User: The target is a calcineurin-like phosphoesterase domain-containing protein from Desulfovibrionaceae: MPSSDTQDYLWIAVGDIHDETERFAQIPELGQADGIIVTGDLTVTGSVKQAELVMDSLRSHNSMILAQIGNMDRPEVDQWLSEKGWNLHTVTRELTPDTAIFGVGASTFTPFGTPSEFPESTFAAWLEGCWQKARTYPHSVLVSHNPPRDTACDVIPGDIHVGSTAVREFLEEAQPDICLCGHIHEARAVDRVGRTIVVNPGALAQGGYVLLRYNSGQLSAELKVLEED

The starting binder is a nanobody: EVQLVESGGGLVQPGRSLTLSCAASGFSISSYSMGWYRQAPGKQRELVAAIEYIKTNYADSVKGRFTISRDNAKNSIYLQMNSLRPEDTALYYCAIGNTSEYVIFLIAAIEYWGQGTQVTVSS

The predicted pose of the binder on its target:
Amino acid sequence: MPSSDTQDYLWIAVGDIHDETERFAQIPELGQADGIIVTGDLTVTGSVKQAELVMDSLRSHNSMILAQIGNMDRPEVDQWLSEKGWNLHTVTRELTPDTAIFGVGASTFTPFGTPSEFPESTFAAWLEGCWQKARTYPHSVLVSHNPPRDTACDVIPGDIHVGSTAVREFLEEAQPDICLCGHIHEARAVDRVGRTIVVNPGALAQGGYVLLRYNSGQLSAELKVLEED
Amino acid sequence: EVQLVESGGGLVQPGRSLTLSCAASGFSISSYSMGWYRQAPGKQRELVAAIEYIKTNYADSVKGRFTISRDNAKNSIYLQMNSLRPEDTALYYCAIGNTSEYVIFLIAAIEYWGQGTQVTVSS
């Protein structure tokens, strides 16, 4: 499906919000953005009411928003995002005429046992399901709250990697253009799995965000960090 | 600077209770995972309990006897130790993870520790 429209687009991607949206307003590129992408963790085990406060805050800057749960979000938040028509979790959507965006929220199991955790096999099945439609587009963006295993995006102190093997293996096989992730806040980084650019902006409160651009038919992702206050 | 100060240790008889406190300064604990570790003589330091927000995790040896809690207003965590046993004798350390759910469980990843408070359970 070729695009005869070479319109340029910009999305701002953030994640690991954890109820703290205050720094979003500081993003210089907000006035240029066509939409907002949220990688996960709207709340810290909050109700739909808390998720709504987060989304209202973000949407006050741009009503075009796509979001998914992280592991800290309760299952009813996932359902609510779908009711609103915003959910990326297990959904493939058209981001531009030439670009699919699809997502997997939640995470694999963590030692604390957060509200939204699933085994690797579930992630593999979700990714395969989304990929059937997404692969029909020339370009694709995966939004995965859980980062791929063994990247700069899933490392914690001690050089220990905690990301998902299912996400890693999916990237190796499917090679989407970009993977936007989160979950491991200290692993704010850009990396690659094959040709796939992987970006983890870390937590919004820490100032990290991603500029996702579609310019002249090409996707790019740029990790940005707000200046210290 | 980041500081963790434990208190509340002491000598107690088996079967009794004790409450440990850890006061943090130099940062706000509200977004961090935190925990209690202990080290008995001749043994490795081991995790006793961890907390992040309202979620907790306990070592099997203390489940049902110990309770970790957090008071963000006092910037402190606590360990309520009930039904104490001689094998609970150890130097108890407060530790801070980071904003990741993983660090507090991985002793090699922990950067900040308190000085420790001694708990001795003996007749």

How does it sit?

Advisor: Its CDR2 and CDR3 loops surround target Phe112. CDR3 also hydrogen-bonds to target Asn71, His183, His185 and Glu186, and covers a hydrophobic patch formed by Ile156, Pro157, Ile160 and Val162. Numbering is sequential along each chain. The structures and all effects on binding are computed from predicted interfaces rather than measured.

User: Binder Asn98, in CDR3, hydrogen-bonds to target Glu186. Gain, loss or no change from Asn98→Gly?

Advisor: A predicted gain, making this mutant the incumbent, the best design so far. Glycine only grazes Glu186, but binder Thr99 gains a backbone hydrogen bond to it. Glycine's flexibility may let the loop settle better.

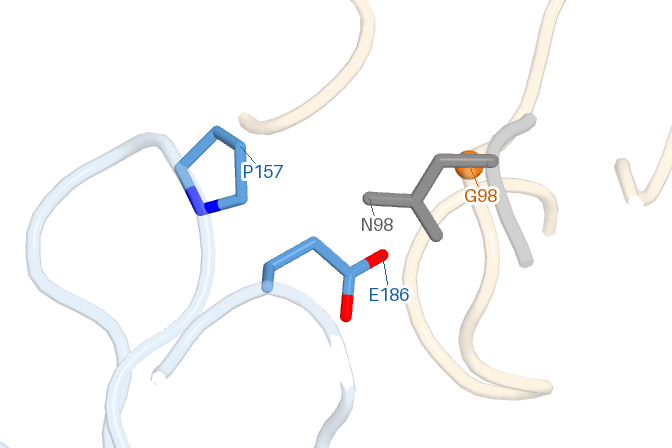
Asn98→Gly, with the old residue gray, the new one orange, and target Pro157 and Glu186 blue. Each close-up shows one of several predicted models, with close polar atoms joined by dashes; the text goes by what most predictions agree on, which may be fewer bonds.

User: CDR2's Tyr53 hydrogen-bonds to target His18 and touches Val44 and Met72, while CDR3's Ser100 bonds to target Glu186 through backbone and side chain. Does Tyr53→Phe with Ser100→His bind more poorly than the incumbent, as my colleague thinks?

Advisor: Yes, it is predicted to bind far more poorly. No reliable pose emerges, so contacts cannot explain why. Both mutations remove hydrogen-bonding hydroxyls, and either could be responsible.

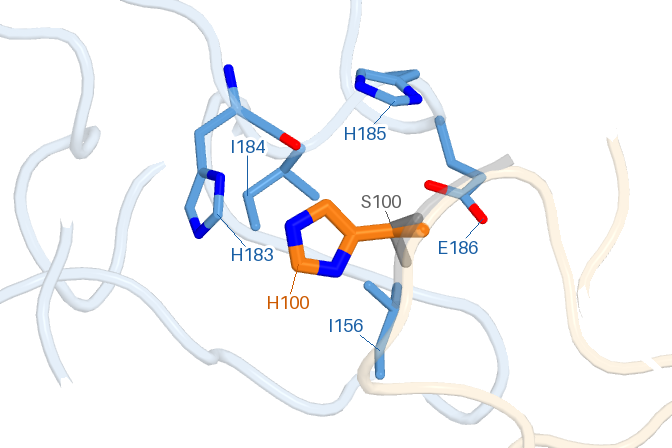
Ser100→His beside target His183, His185 and Glu186.

User: CDR3's Tyr102 lies against target Thr110, Pro111, Val162, His183 and Ile184, hydrogen-bonding to His183. Does Tyr102→Met leave binding unchanged?

Advisor: No, predicted binding goes down. Methionine retains only Thr110 and Pro111, although binder Ala109 gains contact with target Ile156. A slender side chain probably cannot fill the ring's space.

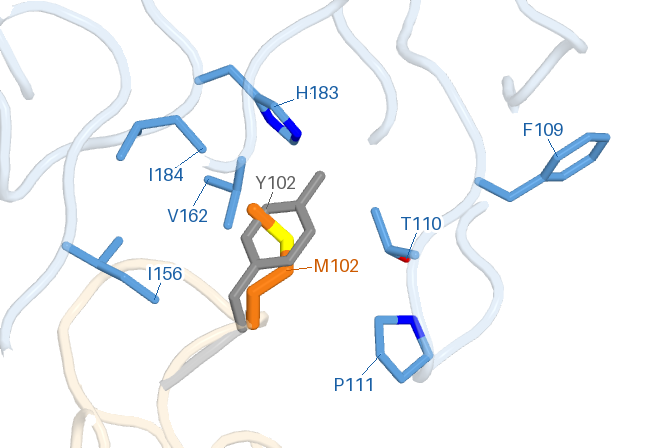
Tyr102→Met among target Thr110, Pro111, Val162, His183 and Ile184.

User: Binder Glu111, in CDR3, rests on target Pro157. Determine whether binding rises after Glu111→Trp.

Advisor: No, it is predicted to fall. Tryptophan trades Pro157 for target Glu186, whose charge may make it a poor partner for a bulky, largely nonpolar ring.

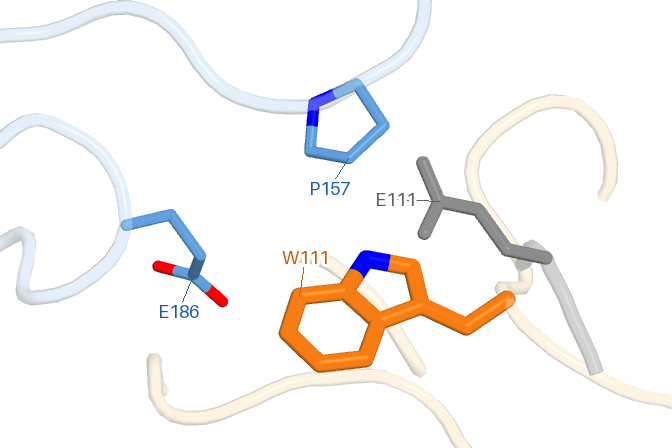
Glu111→Trp near target Pro157 and Glu186.

User: CDR2's Lys55 touches target Phe112 and bonds to the backbone of target Gly113, while binder Tyr102 bonds to target His183. Is Lys55→Gln with Tyr102→Phe neutral for binding?

Advisor: Yes, neutral as modelled, so the incumbent stays. Both hydrogen bonds disappear, but glutamine still meets Phe112 and phenylalanine keeps all of tyrosine's packing. Alongside the methionine result, this suggests that the ring at 102 matters more than its hydroxyl.

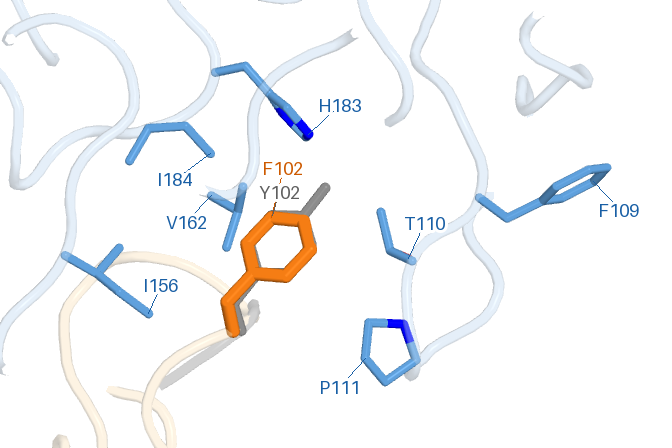
Tyr102→Phe among target Thr110, Pro111, Val162, His183 and Ile184.

User: CDR3's Leu106 contacts target Ile160. Gain, loss or no change from Leu106→Tyr?

Advisor: A computed gain, and the mutation joins Gly98 in the incumbent. Tyrosine reaches target Ile156 and Val162 as well as Ile160, probably burying more of the hydrophobic patch.

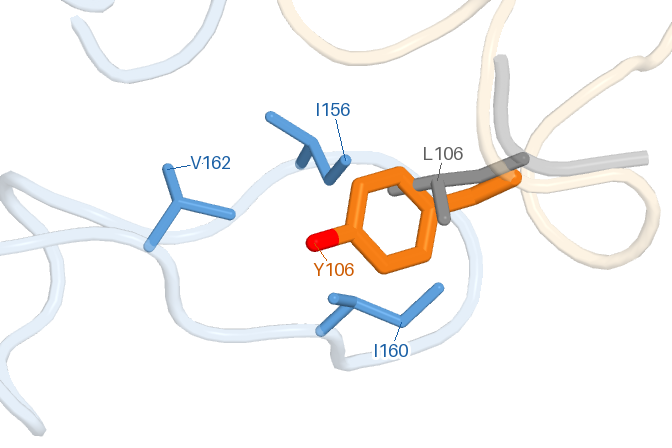
Leu106→Tyr beside target Ile156, Ile160 and Val162.

User: With binder Tyr106 spanning that patch, my colleague expects Tyr106→Phe to bind more poorly. Is that so?

Advisor: No, predicted binding is comparable, and tyrosine stays. Phenylalanine touches the same residues, so the ring appears sufficient.

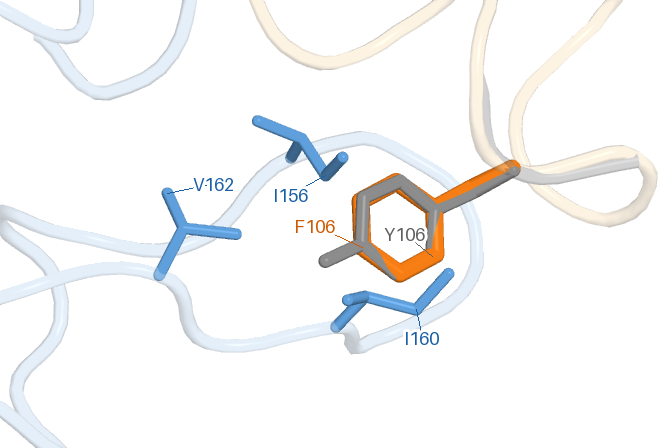
Tyr106→Phe beside target Ile156, Ile160 and Val162.

User: Binder Ser100 holds its hydrogen bonds to target Glu186. Does Ser100→Arg leave binding unchanged?

Advisor: No, modelled binding drops sharply. Arginine loses those bonds and lies against target His18 and His185. Although its charge complements Glu186, it is probably too long for the geometry serine achieves.

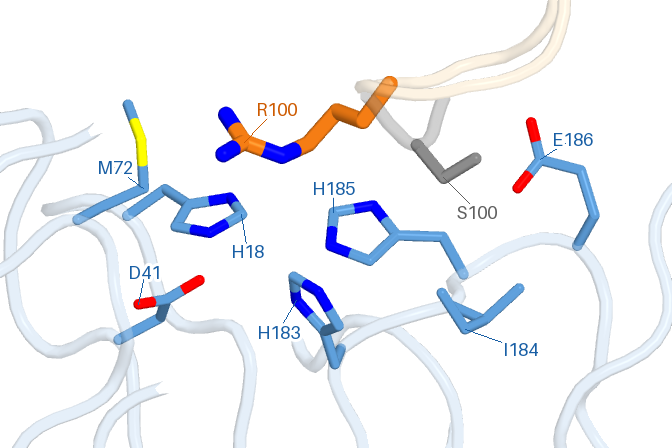
Ser100→Arg among target His18, His185 and Glu186.

User: CDR2's Thr56 just brushes target Phe112, and CDR3's Phe105 sits against target Pro111 and Phe112. Determine whether binding rises after Thr56→Ile with Phe105→Trp.

Advisor: No, it is expected to fall. Isoleucine makes no consistent contact, and tryptophan keeps the same partners. Binder Asn57 loses its bond to the target's Pro111 backbone, and binder Tyr106 loses target Val162. The larger ring may displace its neighbours, but neither mutation is tested alone.

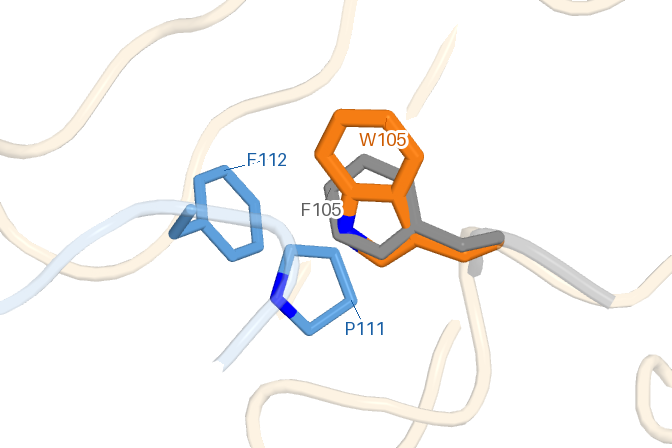
Phe105→Trp beside target Pro111 and Phe112.

User: Binder Lys55 touches target Phe112, and CDR3's Val103 touches target Ile156 and Glu186. Is Lys55→Asn with Val103→Thr a neutral change?

Advisor: No, it is predicted to be beneficial, and both mutations enter the incumbent. Asparagine keeps Phe112, threonine exchanges valine's packing for a hydrogen bond to Glu186, and binder Tyr106 loses target Val162. The new bond may help, but the credit cannot be divided.

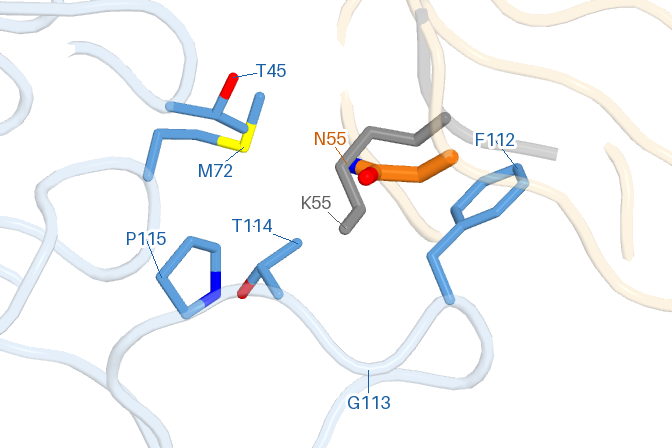
Lys55→Asn near target Thr45, Phe112 and Gly113.

User: CDR2's Glu52 also lies against target Phe112. Gain, loss or no change from Glu52→Tyr?

Advisor: A modelled gain, and this mutant becomes the incumbent. The partner is still Phe112, so contacts alone do not explain it. An aromatic ring plausibly suits that nonpolar neighbour better than a carboxylate does.

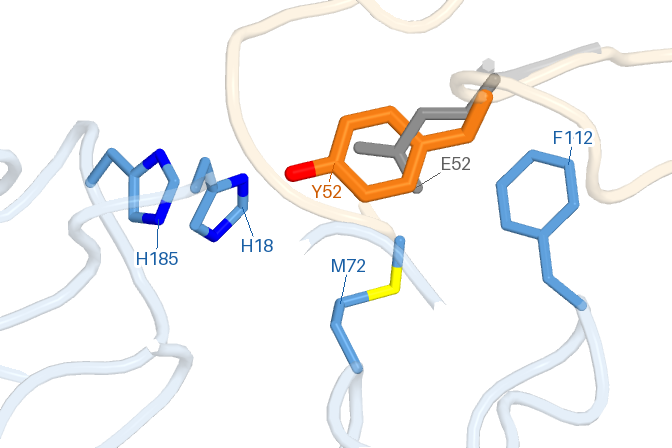
Glu52→Tyr near target His18, Met72, Phe112 and His185.

User: CDR3's Glu101 bonds to target Asn71, touches Thr110 and Phe112, and sits near the like-charged Asp41. Is my colleague right that Glu101→Pro binds more poorly?

Advisor: No, computed binding is comparable, so glutamate stays. Proline touches target Thr110, Phe112 and His183, and binder Ser100 gains target Ile184. Added packing and relief from repulsion may offset the lost hydrogen bond.

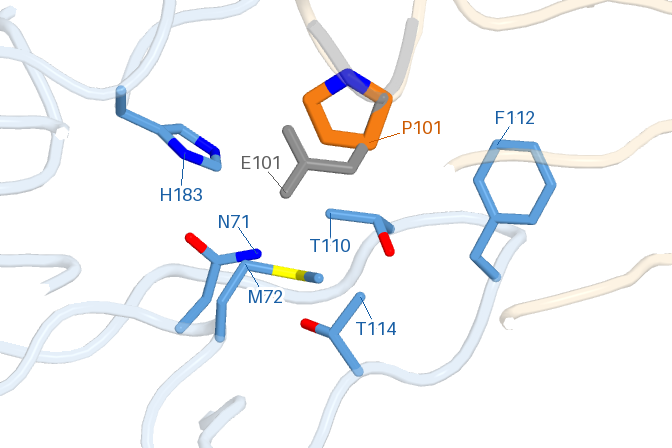
Glu101→Pro among target Asn71, Thr110, Phe112 and His183.

User: Binder Asn55 rests against target Phe112. Does Asn55→Ala leave binding unchanged?

Advisor: Yes, essentially unchanged in the prediction, and asparagine stays. Alanine still reaches Phe112, suggesting that the amide contributes little.

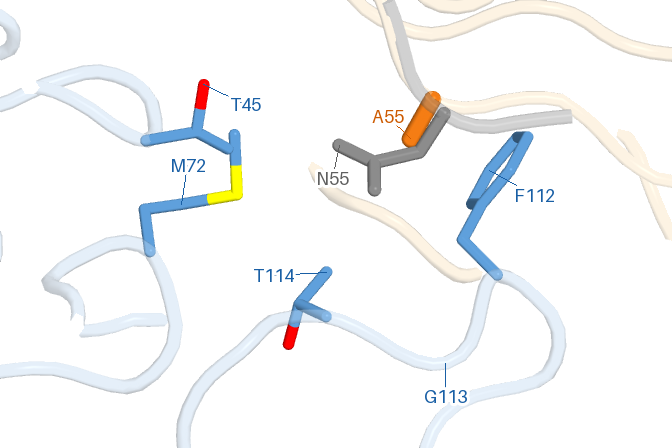
Asn55→Ala near target Thr45, Phe112 and Gly113.

User: Binder Thr103 hydrogen-bonds to target Glu186. Determine whether binding rises after Thr103→Ile.

Advisor: No, predicted binding stays flat, and threonine remains. Isoleucine replaces the bond with packing against target Ile156, Pro157 and Glu186. Binder Thr99 gains a bond to target Gln206 and binder Ser100 meets target His185, while binder Tyr53 and Tyr102 lose packing with target His18 and Pro111, respectively. These shifts may cancel, so the threonine bond seems dispensable.

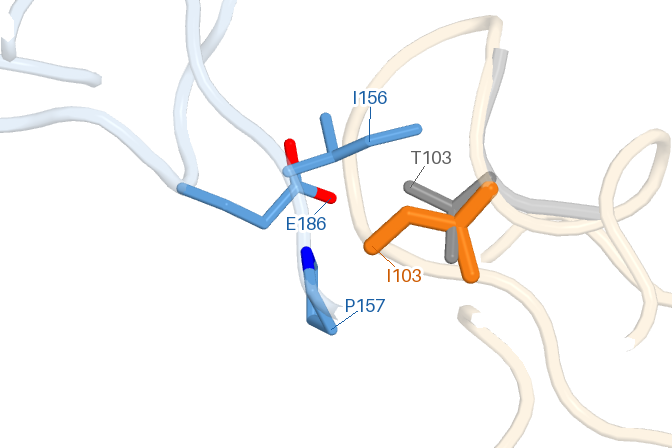
Thr103→Ile beside target Ile156, Pro157 and Glu186.

User: CDR2's Asn57 bonds to the target's Pro111 backbone and touches Phe112, while binder Thr103 bonds to target Glu186. Is Asn57→Val with Thr103→Trp neutral?

Advisor: No, it is computed to be detrimental. Both bonds vanish, with valine keeping Phe112 and tryptophan lying against target Pro157 and Glu186. Lost bonds or added bulk could be responsible.

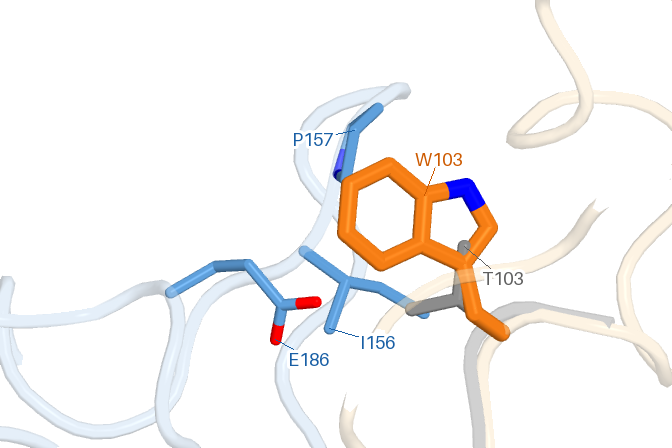
Thr103→Trp beside target Ile156, Pro157 and Glu186.

User: Starting from those same binder Asn57 contacts, gain, loss or no change from Asn57→Val alone?

Advisor: No appreciable change is predicted, and the incumbent stays. Valine again keeps target Phe112 without the backbone bond. That points to Thr103→Trp, alone or in combination, as the source of the pair's loss. Bulk is the likely reason, since isoleucine is tolerated at 103 without a hydrogen bond.

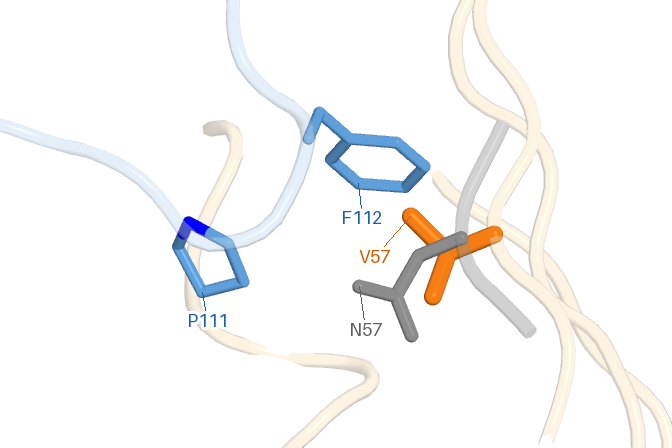
Asn57→Val beside target Pro111 and Phe112.

User: Which design is best overall?

Advisor: The incumbent carrying Glu52→Tyr, Lys55→Asn, Asn98→Gly, Val103→Thr and Leu106→Tyr has a confidently modelled interface and is predicted to bind far better than the start. Its sequence is: EVQLVESGGGLVQPGRSLTLSCAASGFSISSYSMGWYRQAPGKQRELVAAIYYINTNYADSVKGRFTISRDNAKNSIYLQMNSLRPEDTALYYCAIGGTSEYTIFYIAAIEYWGQGTQVTVSS

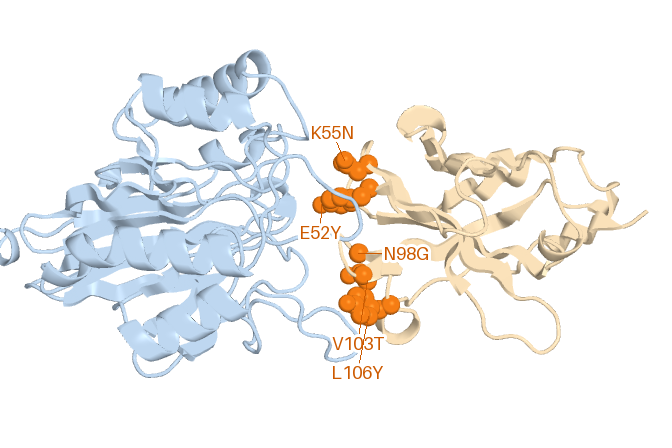
The whole final complex, with the target pale blue, the binder pale orange, and side chains that differ from the start as orange spheres.

User: What does this target want from a binder?

Advisor: The predictions favor aromatic rings against its nonpolar loop surfaces: tyrosine at binder 52 against target Phe112, and tyrosine or phenylalanine at binder 102, near target Pro111 and His183, and at binder 106, over target Ile156 and Ile160. Around target Glu186, they favor compact binder residues: glycine at 98, serine at 100, and threonine or isoleucine at 103. Binder positions 55, 57 and 101 appear more tolerant.

In the binder, they disfavor arginine at 100 strongly, as well as methionine at 102, tryptophan at 111 and probably tryptophan at 103. Keeping binder Tyr53, Thr56 and Phe105 is the cautious choice, though the evidence there comes only from paired mutations.